The target is bL25, a protein of the large ribosomal subunit, here from Bacteroidota; the sequence shown may be only one domain of it. Both the structures and the binding effects described here were computed, not measured.

Target sequence: MKSVSISGSPRENVGKRDAKEQRKNGMIPCVLYGGEKQYQFVVAKNEFKNLIYTPEVKYAVISIDGKEIPAILQASQFHPITDELLHVDFLEILENKPVTIALPIKIMGTSPGVLRGGKLVKKVRKLKVRGMLNDIPEFIPVDISGLDIDNSVKVNELKIDNITFVENPNAIVTMVLSTRNVEEAPTEEA

The binder is a 63-residue minibinder with three helices.

Starting design: NPLPPIEAAEFRRILRHRLRRLERRGFSEAQRRRARRLAEEEKGAFRSPADLAEFFREFIAAQ

Predicted structure:
């Protein structure tokens, strides 16, 4: 799993008024927890380009108080009207402790059902996994090479070494639906 | 368990709102059509307005 370096400046004041002032100056209030110490700091808005404003899932290496602290993006808050980033929560990554993170799925291969005119439908955009940081991939590959019309891929059919899915194992990830344009095949219907 | 997908009427309303925001930000008609097409292809996977907001933030960054 790839990382993004970000620079944090400690906050001396942590109230609503200071938060508004920081955002006015292009700085985003952040908190880091889950380790020995909780940090309250700010990060320049543009530093989130490669961490939040990307479909790729990465962890952060936060430079704060002369330390470099690895952390995962735990939560982000956006303004409901302007869609501006308001606040970010980070969870410190601890050695020998697994992390839980939502990863995007990536469709791999070509479905015979789609080639016959079926429609591929994604039922989820991301799936939660748990594992050690070094075992967590950048995305969850979903192979559709075996999918024909009315077939699906469920969570329990996905295999990634040294990780577990934190999802309903019977949940559908993707499927191929029949359309009125489906090419008729001389199938003996299994 | 997972929430159901956004209902069709709500999806259309949110999608229209997001596409108008792209237009106001100066995105071309071609870019807005691509955003609509991509969002429609994943219609069954959006479970909240926040999911669509995230989709559009990612779309914008990829442009």
């Amino acid at each position: 799993m790839k990382s993004v370096s970000i620079s944090g400046s400690p906050r001396e004041n942590v109230g609503k008024r200071d938060a508004k002032e920081q955002r006015k100056n292009g700085m985003i209030p952040c908190v880091l927890y889950g380790g020995e110490k909780q940090y309250q700091f700010v990060v320049a808005k543009n530093e989130f380009k490669n961490l939040i404003y990307t479909p790729e899932v990465k962890y952060a290496v936060i430079s704060i108080d002369g330390k470099e602290i690895p952390a995962i993006l735990q939560a982000s808050q956006f303004h409901p009207i302007t869609d501006e980033l308001l606040h970010v929560d980070f969870l410190e990554i601890l050695e020998n402790k697994p992390v839980t993170i939502a990863l995007p799925i990536k469709i791999m291969g070509t479905s015979p059902g789609v080639l016959r005119g079926g429609k591929l439908v994604k039922k989820v955009r991301k799936l939660k996994v748990r594992g050690m940081l070094n075992d967590i991939p950048e995305f969850i590959p979903v192979d559709i090479s075996g999918l024909d019309i009315d077939n699906s891929v469920k969570v329990n059919e996905l295999k990634i070494d040294n990780i577990t899915f934190v999802e309903n194992p019977n949940a559908i990830v993707t499927m191929v639906l029949s359309t009125r344009n489906v090419e008729e095949a001389p199938t003996e219907e299994a | 368990n997972p929430l159901p997908p956004i209902e069709a009427a709500e999806f259309r309303r949110i999608l229209r709102h997001r596409l108008r925001r792209l237009e106001r930000r100066g995105f071309s008609e071609a870019q807005r059509r691509r955003a609509r097409r991509l969002a429609e292809e994943e219609k069954g996977a959006f479970r909240s307005p926040a999911d669509l907001a995230e989709f559009f933030r990612e779309f914008i960054a990829a442009q």

The starting design sat against two neighboring parts of the target. One was basic: target K122, K123, R125 and K126, with V121 and V124 among them. The other ran from target F78 to the acidic pair D83 and E84, with Y53, T54 and P55 close by. Binder helix 1 addressed the acidic side, where R18 formed a salt bridge with target D83 and the side chain of R21 hydrogen-bonded to the backbone of target T82. At the end of helix 2, E42 formed salt bridges with target K122 and R125, A45 lay against K123 and V124, and F46, in the loop that follows, rested on R125. The side chain of R47 hydrogen-bonded to the backbone of target K123. On helix 3, E54 and E58 paired with the basic residues, R57 reached target D83 while lying against Y53 and F78, and A61 touched Y53. This design served as the current lead at the outset.

With E42A and G44N on the binder, predicted binding was flat against the current lead. Both residues lie late in helix 2. E42 had salt bridges with target K122 and R125; A42 kept only nonpolar contact with them. G44 had grazed K122 and K123, and N44 did little more. Perhaps the other acidic side chains facing this basic patch covered for the lost charge. The lead was unchanged.

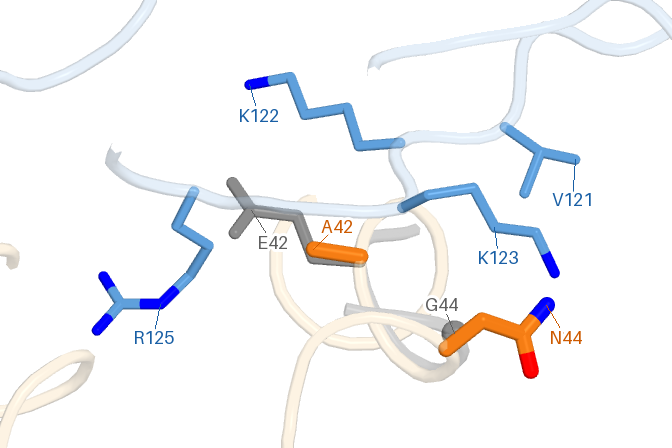
E42A and G44N on the binder, near target V121, K122, K123 and R125; old side chains are gray, new ones orange and target residues blue. Only one of the repeated predictions is pictured each time, with dashes for its possible hydrogen bonds; some don't hold up in repeat predictions, and the text doesn't count them.

Versus the current lead, the variant with E42D and F46G was predicted to bind far worse. E42 had paired with target K122 and R125, and F46 had covered R125 from the loop after helix 2. The model gave no reliable placement for the variant, so its new contacts cannot be read. Glycine has no side chain to cover R125, which may have contributed, but the two mutations were not separated. The lead stayed as it was.

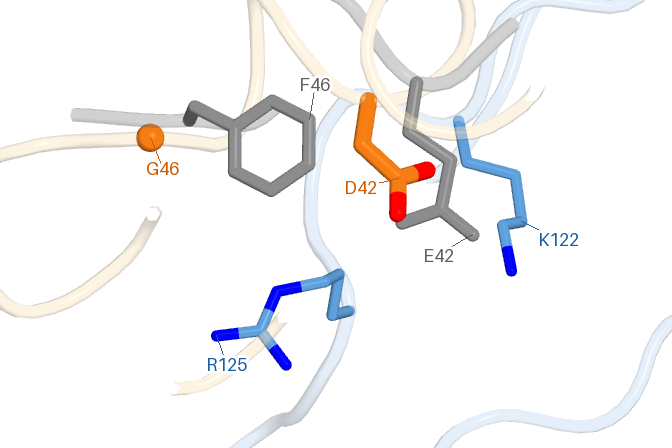
E42D and F46G on the binder, with target K122 and R125.

The variant with H17R and G44E would presumably show stronger predicted binding than the current lead. H17, on helix 1, had no steady contact with the target, and neither did R17. At position 44, glycine had only grazed target K122 and K123, whereas E44 formed a salt bridge with K123 and lay against V121. An acid facing a lysine is a likely source of the gain, though H17R was not tested apart from it. R21 lost its hydrogen bond to the backbone of T82. This variant became the current lead.

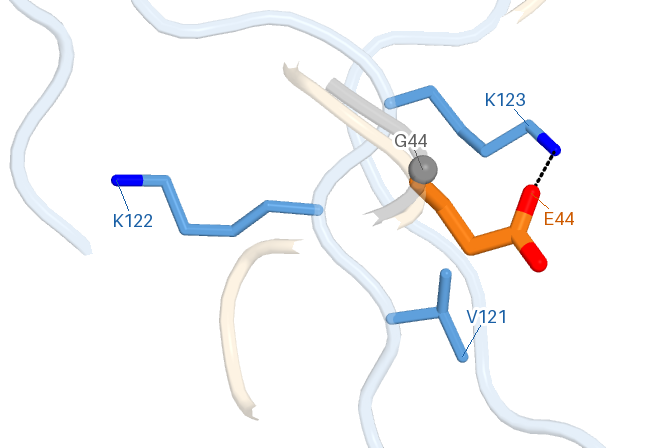
G44E on the binder, beside target V121, K122 and K123.

A45V together with F46H likely made the binder much looser than the current lead, by the model's estimate. A45, at the end of helix 2, had fitted against target K122, K123 and V124, with F46 next to it on R125. No dependable arrangement was predicted for the variant. Valine is bulkier than alanine and histidine more polar than phenylalanine, so either change could have disturbed this stretch. The mutations were not carried forward.

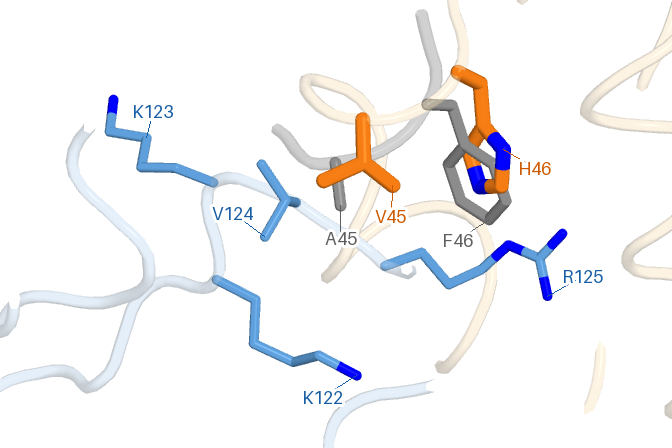
A45V and F46H on the binder, near target K122, K123, V124 and R125.

For the entry R18L, A45S, F55P and E58F, the modelled effect was neutral for binding. L18 lost the salt bridge between R18 and target D83, but binder R21 formed one with D83 instead. S45 still lay against K122 and V124, and its backbone hydrogen-bonded to that of K122. On helix 3, P55 made less of R125 than F55 had, while F58 gave up the salt bridge of E58 with R125 for contact with Y53, T54 and P55. Losses and gains may have balanced. The lead did not change.

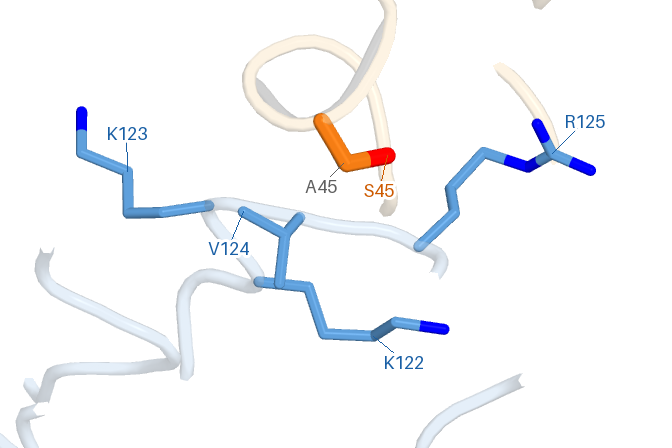
A45S on the binder, near target K122, K123, V124 and R125.

With N1G, R18F, R21V and R47N on the binder, predicted binding went up against the current lead. On helix 1, F18 and V21 both lay against target D83, replacing the salt bridge of R18 and the hydrogen bond of R21 to the backbone of I81. G1 gained a backbone hydrogen bond to N168, and N47 kept the side-chain bond to the backbone of K123 that R47 had made. Unchanged binder residues shifted too: L3 reached V124, and R25 bonded to the backbone of T82. Nonpolar contact on helix 1 may have helped, but no single mutation can be credited. This variant became the current lead.

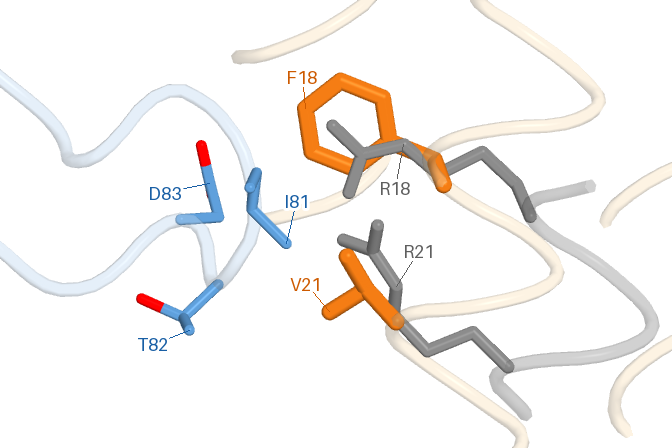
R21V and R18F on the binder, near target I81, T82 and D83.

Versus the current lead, the variant with E42L and F55Y was predicted to bind far worse. In the lead, E42 formed a salt bridge with target K122, and F55, on helix 3, only brushed R125. The variant had no trustworthy predicted placement. Leucine cannot pair with a lysine, but alanine at 42 had been tolerated in the starting design, so lost charge alone is a weak explanation. The lead stood.

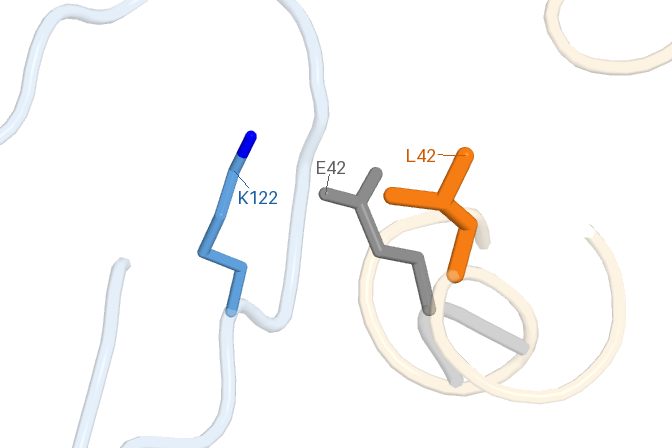
E42L on the binder, laid onto the earlier design's pose, with target K122.

The variant with L3Y and N47W would presumably show much weaker predicted binding than the current lead. L3, near the start of the chain, had rested on target V124; Y3 hydrogen-bonded to E167 instead. W47 kept the bond to the backbone of K123 and added contact with V124. Elsewhere, F18 came away from D83 and the backbone bond from binder D51 to R125 was lost. The large new rings may have shifted the binder, since the local contacts alone do not account for so large a drop. Neither mutation was kept.

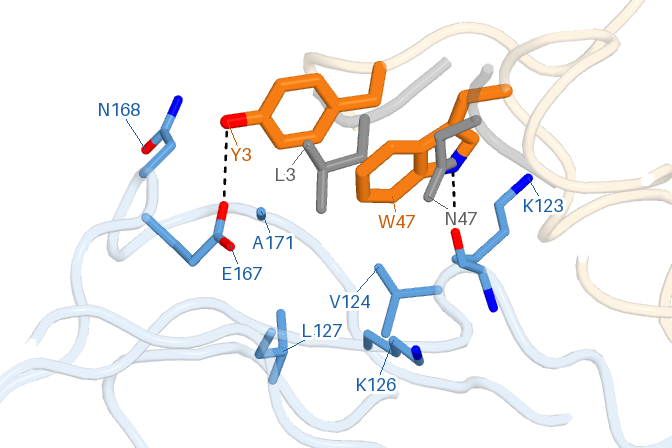
L3Y and N47W on the binder, near target K123, V124, K126, L127, E167, N168 and A171.

E42D, E44D, E54I and F55P together likely made the binder much looser than the current lead, again as modelled. E42, E44 and E54 had formed salt bridges with target K122, K123 and K126 in turn, and F55 had grazed R125. No settled arrangement was predicted. Aspartate keeps the charge on a shorter side chain, while isoleucine removes it, so poorer pairing with the lysines is a plausible cause. F55P had earlier appeared in a neutral variant. The lead was retained.

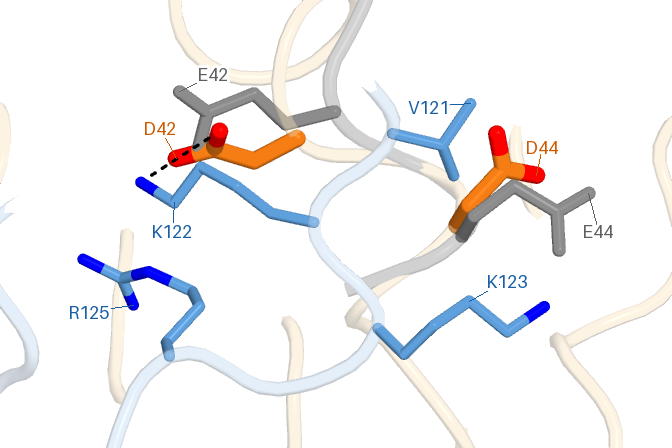
E44D and E42D on the binder, near target V121, K122, K123 and R125.

For the entry R25P and R57M, the modelled effect was strongly unfavorable for binding. The side chain of R25, on helix 1, had bonded to the backbone of target T82. R57, on helix 3, had joined a salt bridge with D83 to contact with Y53 and F78. The variant's new contacts could not be read. Methionine carries no charge for D83 and proline tends to break helices, so either mutation could be responsible. The lead held.

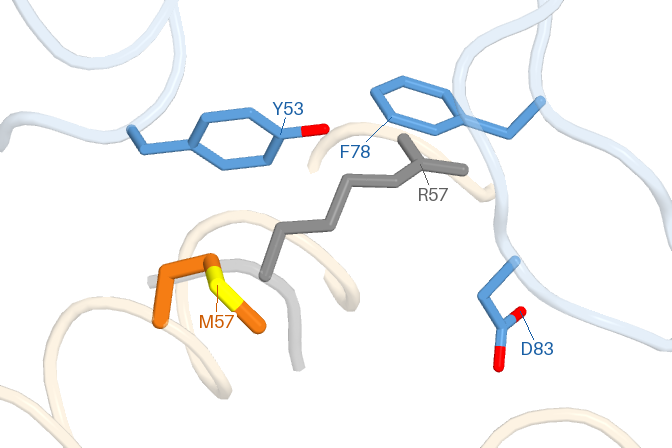
R57M on the binder, near target Y53, F78 and D83.

With G1W and R17E on the binder, predicted binding went down against the current lead. W1 only grazed target N168, to which the backbone of G1 had bonded. R17 had lightly touched P80, and E17 touched nothing steadily. The side-chain bonds of R25 to the backbone of T82 and N47 to that of K123 disappeared, as did the contact of F18 with D83. A negative charge at 17, close to the acidic end of the site, may have been unwelcome, but the two mutations came together. The lead was kept.

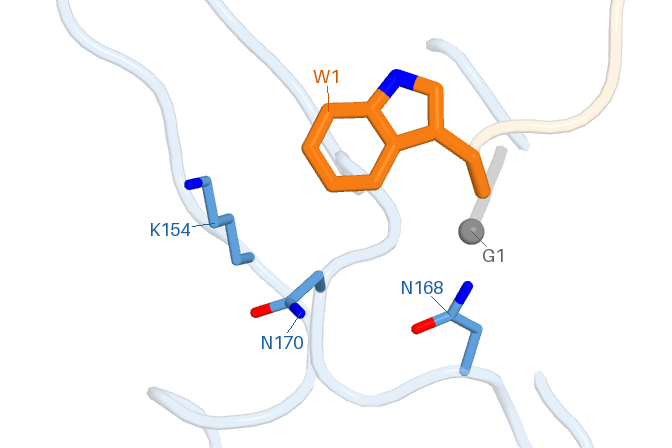
G1W on the binder, near target K154, N168 and N170.

Versus the current lead, the variant with R24Y and R57N was predicted to bind far worse. R24, on helix 1, had made slight contact with target I81 and T82, while R57 held D83 and lay against Y53 and F78. Again there was no reliable predicted arrangement. Asparagine is shorter than arginine and uncharged, so it could not replace the salt bridge, though R24Y may have contributed. The lead remained in place.

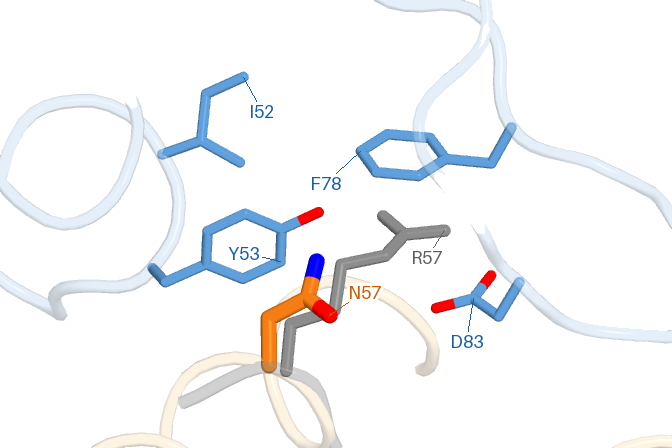
R57N on the binder, laid onto the earlier design's pose, near target I52, Y53, F78 and D83.

The variant with R17M, F18P, E44S and E54D would presumably show much weaker predicted binding than the current lead. P18 lost the contact of F18 with target D83. S44 exchanged the salt bridge with K123 for a side-chain bond to the backbone of K122, and D54 only skimmed R125 where E54 had paired with K126. M17 changed little. Two lost salt bridges with lysines probably mattered, though proline within helix 1 could have done harm as well. None of the four was adopted.

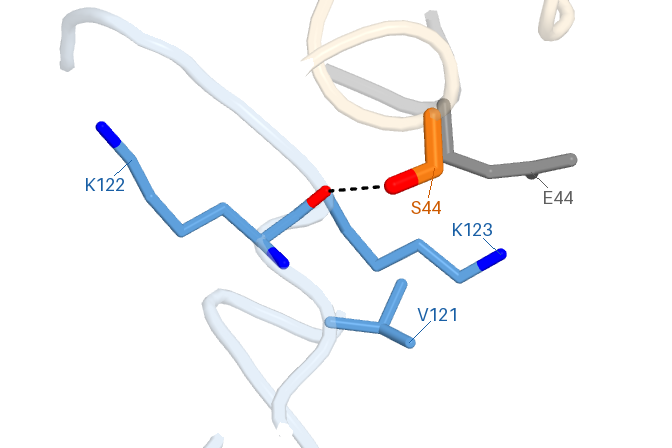
E44S on the binder, near target V121, K122 and K123.

N47I, D51T, F55Y and E58Q together likely made the binder much looser than the current lead, on the model's reckoning. N47 had bonded to the backbone of target K123, the backbone of D51 to R125, and E58 had paired with R125 while resting on T54 and P55. The variant's placement was not dependable. Isoleucine's side chain cannot hydrogen-bond, which may be part of the cause, but four mutations at once leave it unresolved. The lead was not replaced.

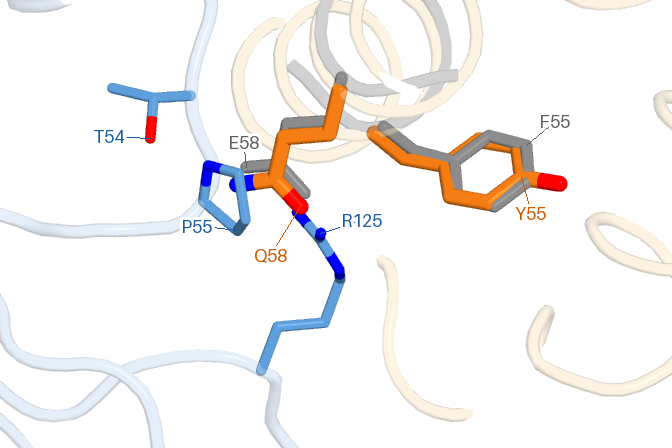
E58Q and F55Y on the binder, laid onto the earlier design's pose, near target T54, P55 and R125.

For the entry P4R and A35G, the modelled effect was favorable for binding. Position 4 lies in the loop before helix 1 and position 35 in helix 2, and neither touched the target steadily before or after. Nearby, L3 gained contact with target E167, while the backbone bond from G1 to N168 was lost. These contacts do not explain the gain. This variant became the current lead.

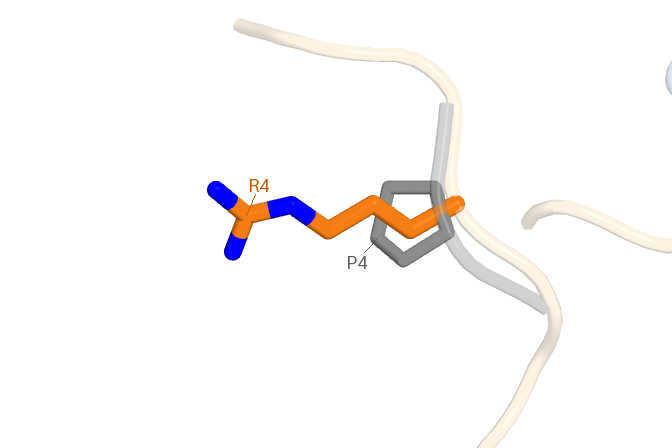
P4R on the binder, with no target residue close enough to be drawn.

With E44S and R57W on the binder, predicted binding went far down against the current lead. S44 again lost the salt bridge with target K123 and bonded to the backbone of K122. W57 stayed against Y53 and bonded to the backbone of D83, but it lost the salt bridge with D83 and the contact with F78. On helix 1, V21 left D83 and R25 lost its bond to the backbone of T82. The loss of two charged pairs is a likely cause. The lead was unchanged.

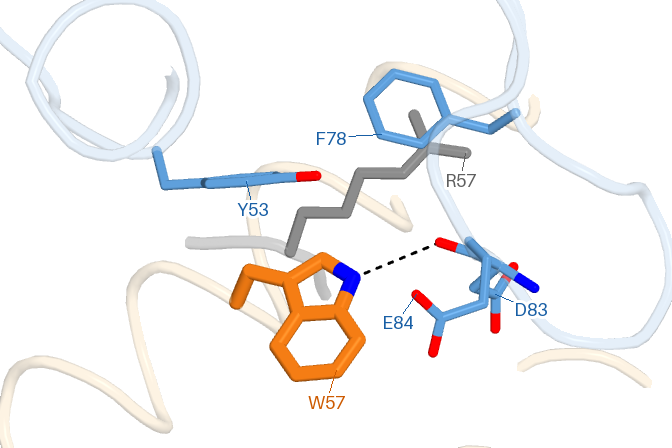
R57W on the binder, near target Y53, F78, D83 and E84.

Versus the current lead, the variant with R25L, E44D, F46Q and E54T was predicted to bind far worse. R25 had bonded to the backbone of target T82 and paired with E84, E44 had paired with K123, E54 with K126, and F46 had covered R125. No trustworthy arrangement emerged. Leucine and threonine both remove a charge that had an opposite partner, which may explain much of the fall. The mutations were not carried forward.

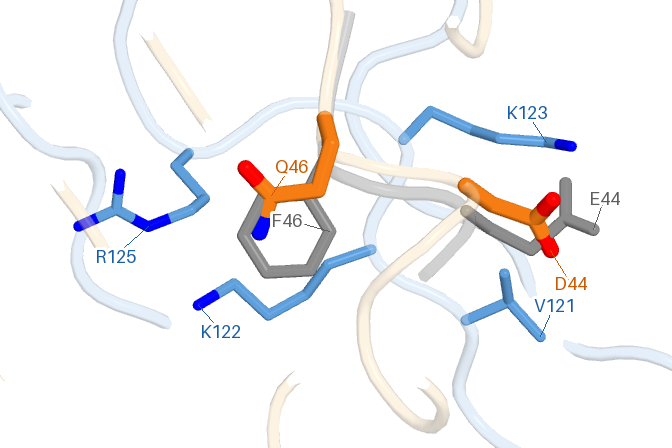
E44D and F46Q on the binder, near target V121, K122, K123 and R125.

The overall best was therefore the variant that added P4R and A35G to the earlier gains, and it was predicted to bind far better than the starting design.

Final design: GPLRPIEAAEFRRILRRFLRVLERRGFSEAQRRRGRRLAEEEKEAFNSPADLAEFFREFIAAQ

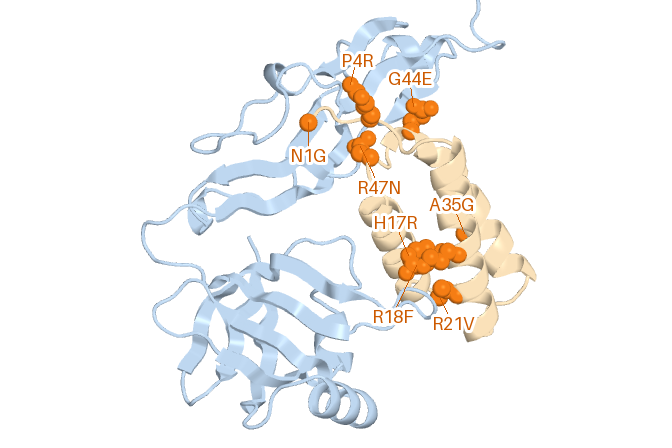
The whole final complex, with the target pale blue, the binder pale orange, and the side chains that differ from the start shown as orange spheres.

The predictions favor a binder whose charges mirror the target's. Toward target K122, K123, R125 and K126 they favor glutamates at binder positions 42, 44, 54 and 58. E44 has the clearest support: it arrived with a gain, and every variant that replaced it with aspartate or serine fell far, always alongside other mutations. Positions 42 and 58 are less certain, since E42A and E58F each appeared in a neutral variant, while other replacements there came with large losses.

Toward target D83 and E84, arginines are favored. R57 seems the most demanding position, because methionine, asparagine and tryptophan all came with large losses, each with a second mutation. R25 is best kept, and in the final model R17 also reached D83. Beside them, phenylalanine at 18 and valine at 21 suited helix 1 as part of an improved group.

Between these charged areas, position 45 favors a small residue, alanine or serine, and position 46 favors phenylalanine over target R125. Position 47 seems to need a side chain that can bond to the backbone of K123; asparagine served well, but tryptophan kept that bond and still came with a large loss. The things to avoid are shortened or neutral replacements for E44 and E54, proline within helix 1, and bulky aromatic residues at positions 1, 3 and 47, though all of these were tested only in company.